# Nanobody substitutions against a Coriobacteriales PIN domain-containing protein

Target sequence: MPQPSRVLLDTNVWLDAFDGARPRSRAANELIDACVRKGIELLYAVGTAKDVYYLVSASLKRQARAAGETLSEGQARAASAYAAACVANMDEIATAVGADSSDVWLARKYQRIHEDFEDCLVLAAARRAKVDFLVTSDDALLRHAPVAALSVDDFLALVGE

Starting nanobody, numbered sequentially along the chain: EVQLVESGGGLVQPGGSLRLSCAASGRTFSSYSMAWFRQAPGQEREFVAGIDRSGDDTLYADSVRGRFTNSRDNSKNTLYLQMNSLRAEDTAVYYCAATRLPLSAAVVHPLAYFYWGQGTLVTVSS

Co-folded model of the target and the binder:
Amino acid sequence: MPQPSRVLLDTNVWLDAFDGARPRSRAANELIDACVRKGIELLYAVGTAKDVYYLVSASLKRQARAAGETLSEGQARAASAYAAACVANMDEIATAVGADSSDVWLARKYQRIHEDFEDCLVLAAARRAKVDFLVTSDDALLRHAPVAALSVDDFLALVGE
Amino acid sequence: EVQLVESGGGLVQPGGSLRLSCAASGRTFSSYSMAWFRQAPGQEREFVAGIDRSGDDTLYADSVRGRFTNSRDNSKNTLYLQMNSLRAEDTAVYYCAATRLPLSAAVVHPLAYFYWGQGTLVTVSS
Repeated sequence: MPQPSRVLLDTNVWLDAFDGARPRSRAANELIDACVRKGIELLYAVGTAKDVYYLVSASLKRQARAAGETLSEGQARAASAYAAACVANMDEIATAVGADSSDVWLARKYQRIHEDFEDCLVLAAARRAKVDFLVTSDDALLRHAPVAALSVDDFLALVGE
Repeated sequence: EVQLVESGGGLVQPGGSLRLSCAASGRTFSSYSMAWFRQAPGQEREFVAGIDRSGDDTLYADSVRGRFTNSRDNSKNTLYLQMNSLRAEDTAVYYCAATRLPLSAAVVHPLAYFYWGQGTLVTVSS
């Protein structure tokens, strides 16, 4: 069975990889590591880098506050530095899929079958890059995405991991 | 699947030495930056020492710098922590951890690490 060449990970898979508190963190990292090892090209919609940066730093800030501490300037700087390191790692191991007005137009069309507009921009990126698979944990995308979609666990099984 | 197993913990007197080992199984030990963390009762897990993929670059918490040496042998898939001049405040469960991220000051937080061992207890006591 031929190995996939190109796979696009949705935003939540990247977030799972960079946040060890998330229940799927281990599986997401195993997938990324397998792709790098096997030479499978990892892709992301360009907007995902922004989402990772802000959502990872927000997660760290929330965890600091839940521990009963006021958020210090040092903790805020550490959260931002970690988020920047995550984006730098994405740039090192994966390829951003650019977008223009045609992707926005296509995402608006995809909203007829999937309500979440950010997901539809990811679908447009998957189409632009002609990926073999979109990897997602979103059940709606797994059921009816207009591109081939797999969960993290199903992708790992497909590639013999 | 990466699995990490620590060993070498035990009871030691103040001023003594101990060497911890972390055996890694799985596919690509040399692809990870590695670190040691520790957790004393009632405290949060704290960074002790980190080492990059090749073993050429290391990072230490201020509290252990000069006393602890972190090293790795990629041919044996093993990470080591040599602990000298041990003090009572070094008493903790020690964990090894792995990350895909490059070693830097930005990756001293436990959330940066996604593979963890189960820990080995070090007790420094008379």

All structures and binding outcomes here were computed, and none was measured.

## Round 1: Leu111Arg

The predicted effect of Leu111Arg on binding, judged against the starting design, was a large improvement. In the binder's CDR3, leucine had rested against target Gly20, Ala21, Leu60 and Gln63. Arginine gave up Leu60 but formed a salt bridge with Asp19, a hydrogen bond to Gln63 and a backbone-to-backbone hydrogen bond with Gly20. A polar residue seemed better suited to the target's loop here, and this design became the current lead.

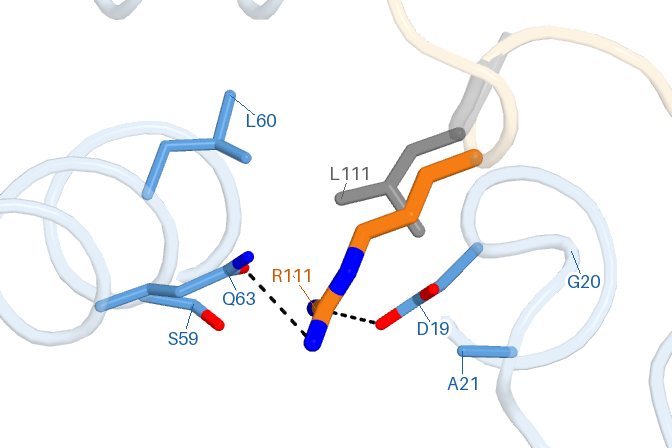
Leu111Arg near target Asp19, Gly20 and Gln63, with the old side chain gray, the new one orange and target residues blue. Only one of the repeated predictions is pictured each time, with dashes for its possible hydrogen bonds; the text follows the consensus of the predictions, so the two can differ.

## Round 2: Leu101Ile

Within the binder, Leu101Ile increased the predicted affinity for the target. Leucine at this CDR3 position had packed against target Phe18, Tyr82, Cys86 and Asn89, and isoleucine kept all but Cys86. Its branched shape may have fitted this largely hydrophobic patch better, although the contacts did not explain the gain. Ile101 joined Arg111 in the current lead.

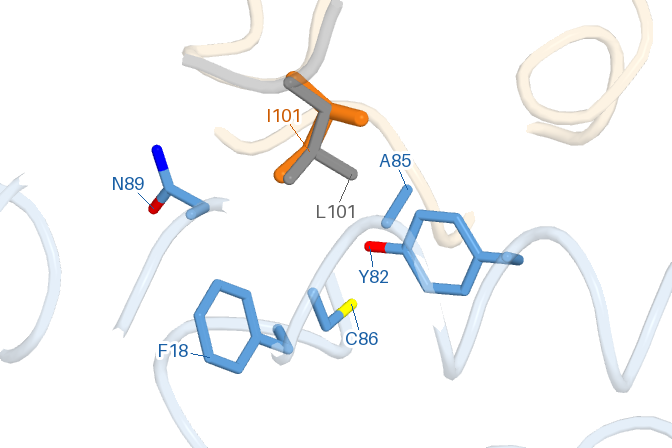
Leu101Ile beside target Phe18, Tyr82, Cys86 and Asn89.

## Round 3: Ser31Arg

With Ser31Arg, the binder was predicted to hold the target about as tightly as the current lead did. The CDR1 serine had made no consistent contact, and arginine only grazed target Val36 and Arg37. The position probably lay too near the edge of the interface for the longer side chain to help. Ser31 stayed.

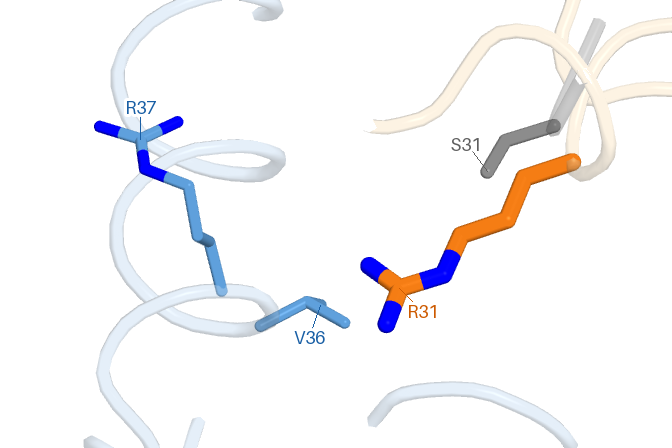
Ser31Arg near target Val36 and Arg37.

## Round 4: Arg111Leu

Were Arg111Leu made, binding would probably be severely compromised, according to the model. The restored leucine packed against target Leu60 and Gln63 but lost the salt bridge to Asp19 and the hydrogen bonds with Gly20 and Gln63. Elsewhere, binder Arg100 and Tyr115 lost hydrogen bonds to target Asn89 and Asp33, respectively. The reversal supported the lesson of round 1, and Arg111 was retained.

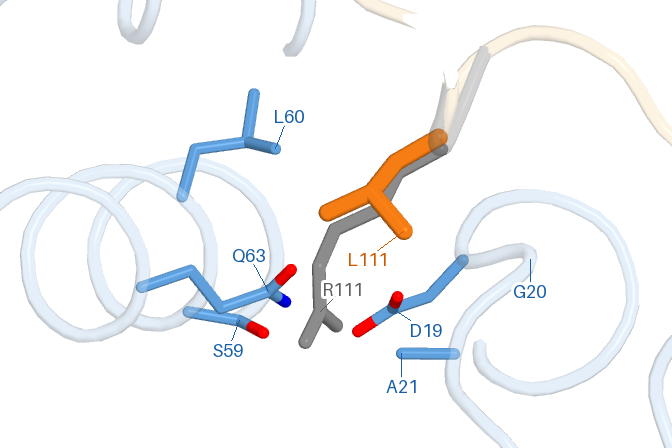
Arg111Leu among target Asp19, Gly20, Leu60 and Gln63.

## Round 5: Phe114Gly

After Phe114Gly, the binder's predicted hold on the target was far looser. The CDR3 phenylalanine had lain against target Ala17, Phe18 and Asn29, whereas the glycine variant could not be placed with confidence. Removing the side chain presumably sacrificed packing and made the loop more flexible. The substitution was dropped.

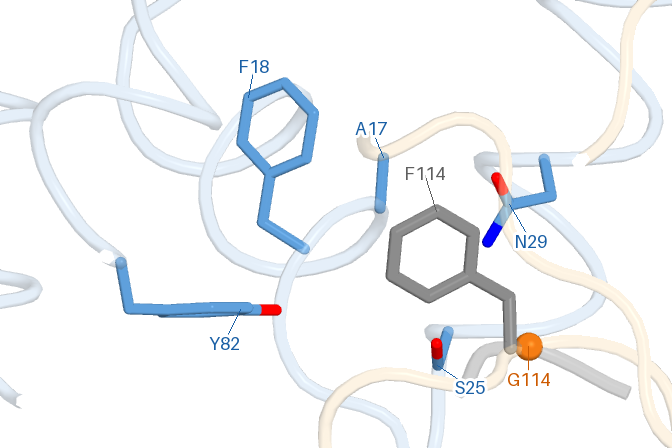
Phe114Gly beside target Ala17, Phe18 and Asn29.

## Round 6: Tyr115Asn

Against the current lead, the computed effect of Tyr115Asn was a large reduction in binding. This CDR3 tyrosine had packed along a target helix at Arg26 and Asn29, hydrogen bonding to Asp33 and to the backbone of Asn29 and Glu30. Asparagine managed only a hydrogen bond to Arg26. The short amide apparently could not replace the ring's surface or the hydroxyl's reach, so Tyr115 remained.

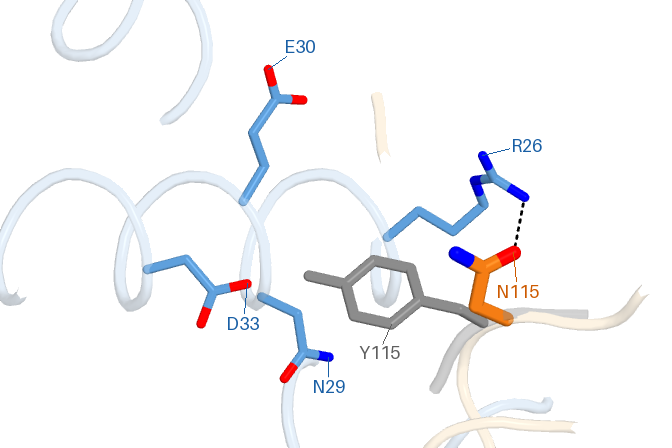
Tyr115Asn with target Arg26, Asn29, Glu30 and Asp33.

## Round 7: Arg111Phe

Arg111Phe decreased the binder's modelled affinity. Phenylalanine packed against target Leu60 and Tyr82 and preserved the backbone hydrogen bond with Gly20, but lost arginine's polar links to Asp19 and Gln63. Keeping the backbone bond may explain why it cost less than leucine had. The current lead was unchanged.

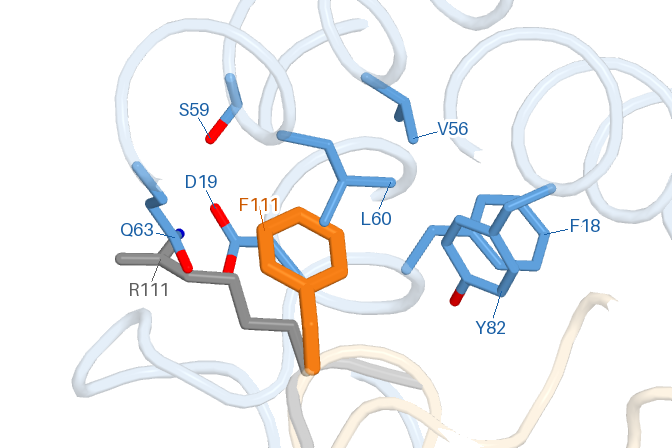
Arg111Phe among target Asp19, Leu60, Gln63 and Tyr82.

## Round 8: Phe114His

The Phe114His variant was predicted to bind much more loosely. Like phenylalanine, histidine touched target Phe18 and Asn29, and it added hydrogen bonds to Asn29 and the Ala17 backbone. A polar ring must shed water to enter an interface, and these bonds may not have repaid that cost. Phe114 was kept.

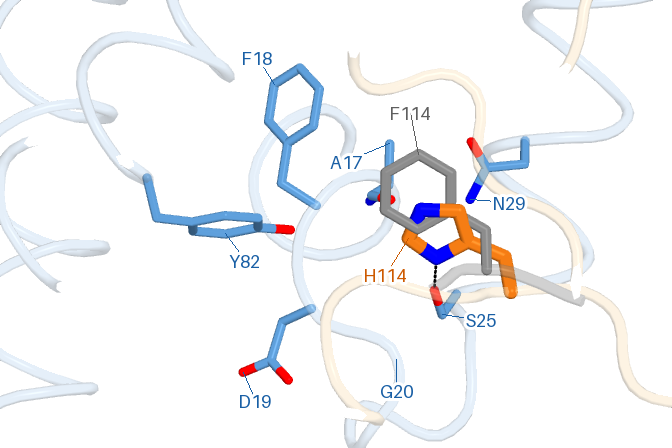
Phe114His next to target Ala17, Phe18 and Asn29.

## Round 9: Arg111Ile

With Arg111Ile in place, binding was expected to be badly compromised. The binder shifted on the target, and isoleucine settled against target Leu60, Ala78 and Ala79, losing arginine's links to Asp19, Gly20, Ala21 and Gln63. Binder Ile101 also came away from target Phe18 and Asn89. As with leucine, a nonpolar side chain seemed to favor the Leu60 surface at the expense of the target's loop. The variant was set aside.

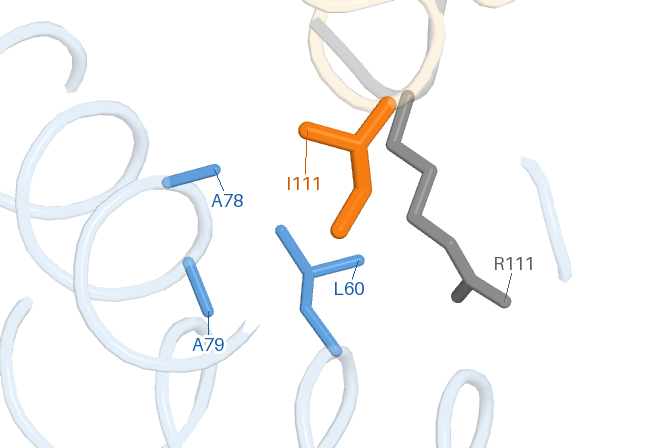
Arg111Ile near target Leu60, Ala78 and Ala79, with the old binder laid onto the new pose.

## Round 10: Arg111Asn

Arg111Asn left the computed grip neither appreciably tighter nor looser. Asparagine kept the hydrogen bonds with the target's Gly20 backbone and Gln63, but lacked the salt bridge to Asp19. This suggested that polarity and the backbone bond mattered more than positive charge. With no gain, Arg111 stayed in the current lead.

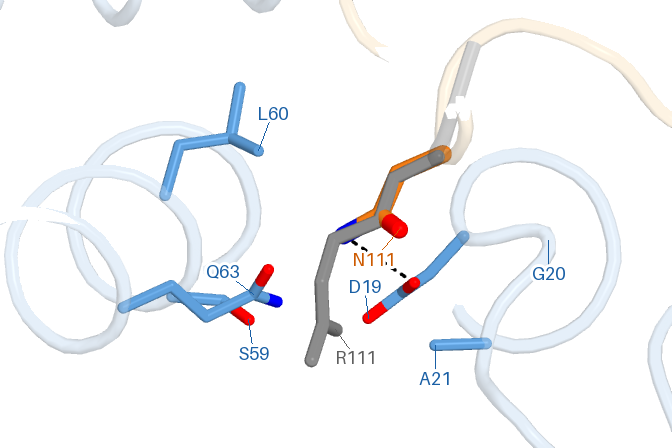
Arg111Asn beside target Asp19, Gly20 and Gln63.

## Round 11: Val107Gln

Judged against the current lead, Val107Gln reduced predicted binding. Both residues at this CDR3 position packed against target Tyr82, and binder Ala106 even gained a contact with target Ala78. The contacts therefore offered no clear explanation, though a flexible amide may have suited the aromatic surface less well than valine. Val107 was retained.

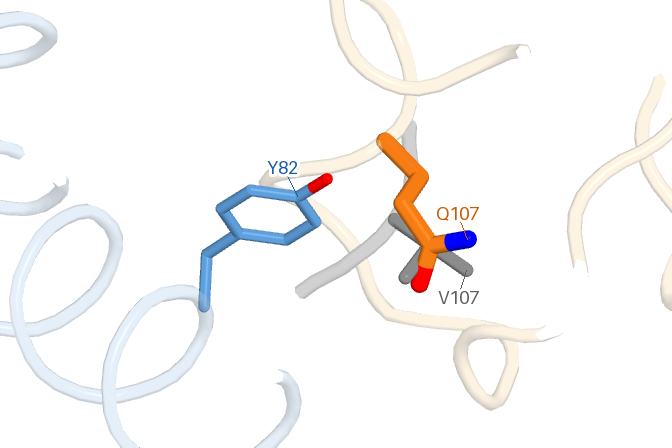
Val107Gln beside target Tyr82.

## Round 12: Ile101Asp

Ile101Asp sharply decreased the binder's predicted affinity. Isoleucine had nestled against target Phe18, Tyr82 and Asn89, while the aspartate variant yielded no reliable binding arrangement. Burying a carboxylate is costly without a compensating partner, which probably made it a poor match for this patch. Ile101 stayed.

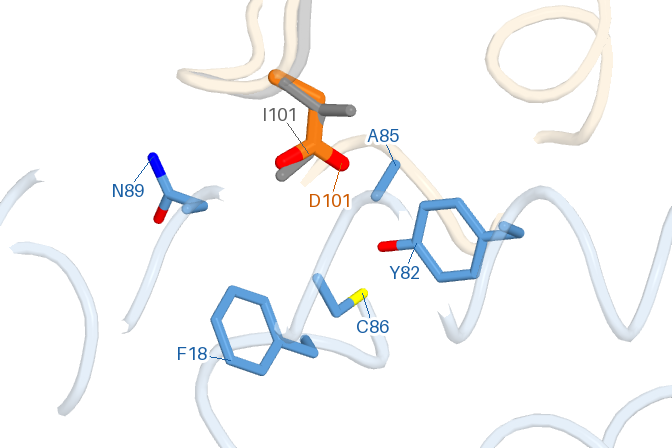
Ile101Asp near target Phe18, Tyr82 and Asn89, with the variant laid onto the earlier design's pose.

## Round 13: Arg100Thr

Carrying Arg100Thr, the binder was predicted to attach far more weakly. The CDR3 arginine had hydrogen bonded to target Asn29 and Asn89, packed against Ile32 and formed a salt bridge with Asp33. With threonine, the position of the binder became uncertain. The short side chain was probably unable to bridge the two target helices, and it was not adopted.

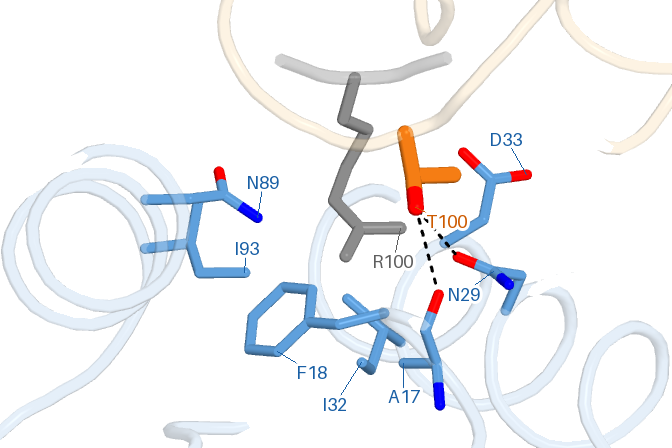
Arg100Thr among target Asn29, Ile32, Asp33 and Asn89.

## Round 14: Ile101Val, Ala106Phe, Ala112Arg and Phe114Tyr

Were Ile101Val, Ala106Phe, Ala112Arg and Phe114Tyr made together, predicted binding would be greatly compromised. No trustworthy complex emerged for this CDR3 variant. In the current lead, Ile101 and both alanines touched target Tyr82, while Phe114 lay against target Ala17, Phe18 and Asn29. Enlarging the alanines may have crowded the interface, but no single substitution could be blamed. None was carried forward.

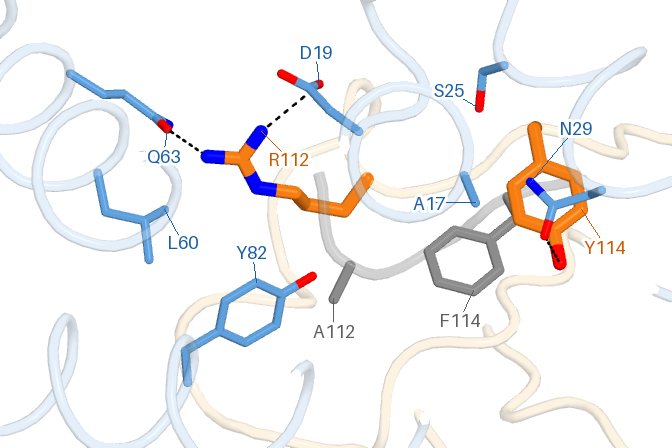
Phe114Tyr and Ala112Arg near target Ala17, Asn29, Leu60 and Tyr82.

## Round 15: Arg27Tyr, Arg111Asp, Tyr113Met and Phe114Val

Together, Arg27Tyr, Arg111Asp, Tyr113Met and Phe114Val tightened the predicted hold on the target. In CDR1, Arg27 had sat close to the like-charged target Arg37, whereas tyrosine packed against target Asp33. In CDR3, Asp111 kept the backbone bond with target Gly20 and the contact with Ala21, but lost Gln63 and brought a negative charge near Asp19. Met113, like the tyrosine before it, only brushed target Gly20. Val114 retained target Asn29 but gave up Ala17 and Phe18.

Elsewhere, binder Val2 gained a backbone hydrogen bond to target Glu30, and binder Arg100 lost its salt bridge with target Asp33. Relief of charge repulsion at position 27 may have helped, but the substitutions were not tested separately, so none could take the credit. All four entered the current lead.

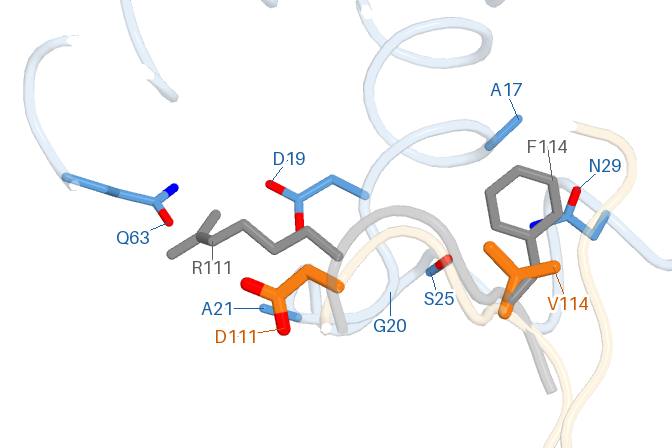
Arg111Asp and Phe114Val near target Asp19, Gly20, Ala21 and Asn29.

## Round 16: His109Ile

The modelled effect of His109Ile, relative to the current lead, was a reduction in binding. The CDR3 histidine had packed against target Leu60, Ala78 and Tyr82 and hydrogen bonded to the Ala78 backbone. Isoleucine made only glancing contact with Leu60, and binder Asp111 lost its contact with target Ala21. The site seemed to favor a flat ring able to hydrogen bond, so His109 stayed.

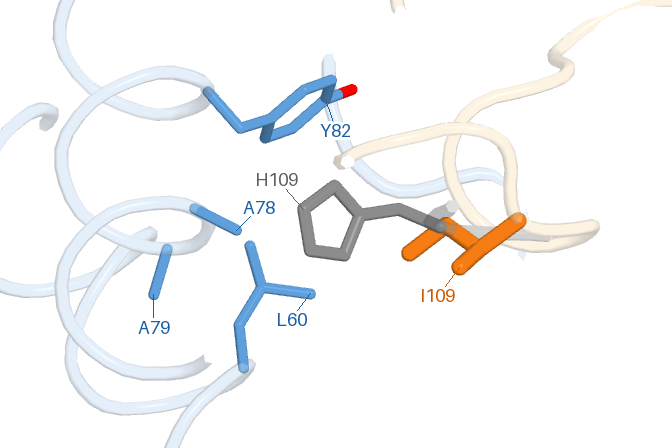
His109Ile beside target Leu60, Ala78 and Tyr82.

## The final design

The best design overall came from round 15 and was predicted to bind far better than the starting nanobody, with a confidently modelled interface. It carried Arg27Tyr, Leu101Ile, Leu111Asp, Tyr113Met and Phe114Val.

Final sequence: EVQLVESGGGLVQPGGSLRLSCAASGYTFSSYSMAWFRQAPGQEREFVAGIDRSGDDTLYADSVRGRFTNSRDNSKNTLYLQMNSLRAEDTAVYYCAATRIPLSAAVVHPDAMVYWGQGTLVTVSS

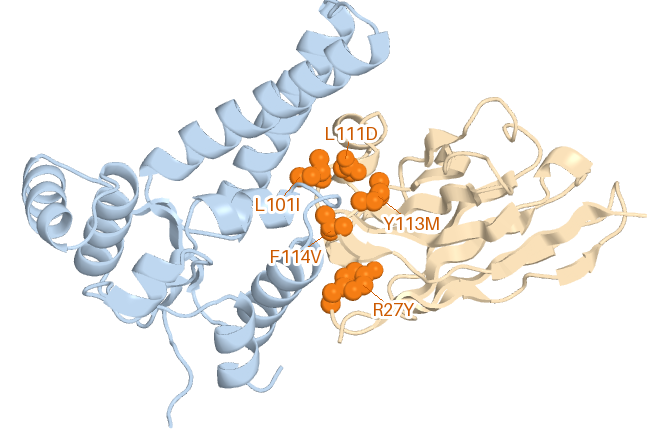
The whole final complex, with the target pale blue, the binder pale orange and side chains that differ from the start shown as orange spheres.

## What the target wanted from a binder

The predictions favored an interface carried mainly by CDR3. At binder position 100, they favored arginine reaching target Asn29 and Asn89, although its salt bridge appeared dispensable. Position 101 suited a hydrophobic side chain, best of all isoleucine among those tried, against target Phe18 and Tyr82. His109 supplied packing and a hydrogen bond at target Ala78, and Tyr115 did likewise along the target helix from Arg26 to Asp33.

At binder position 111, the models favored a polar side chain together with the backbone bond to target Gly20. Arginine and asparagine performed similarly, and aspartate was accommodated alongside other substitutions. Position 114 suited a nonpolar side chain against target Asn29, either phenylalanine or, in the final combination, valine.

The predictions argued against hydrophobic residues at binder position 111, aspartate at 101, glutamine at 107, isoleucine at 109, glycine or histidine at 114, and short replacements for Arg100 or Tyr115. They also showed that extra hydrogen bonds, as with His114, did not guarantee a better design.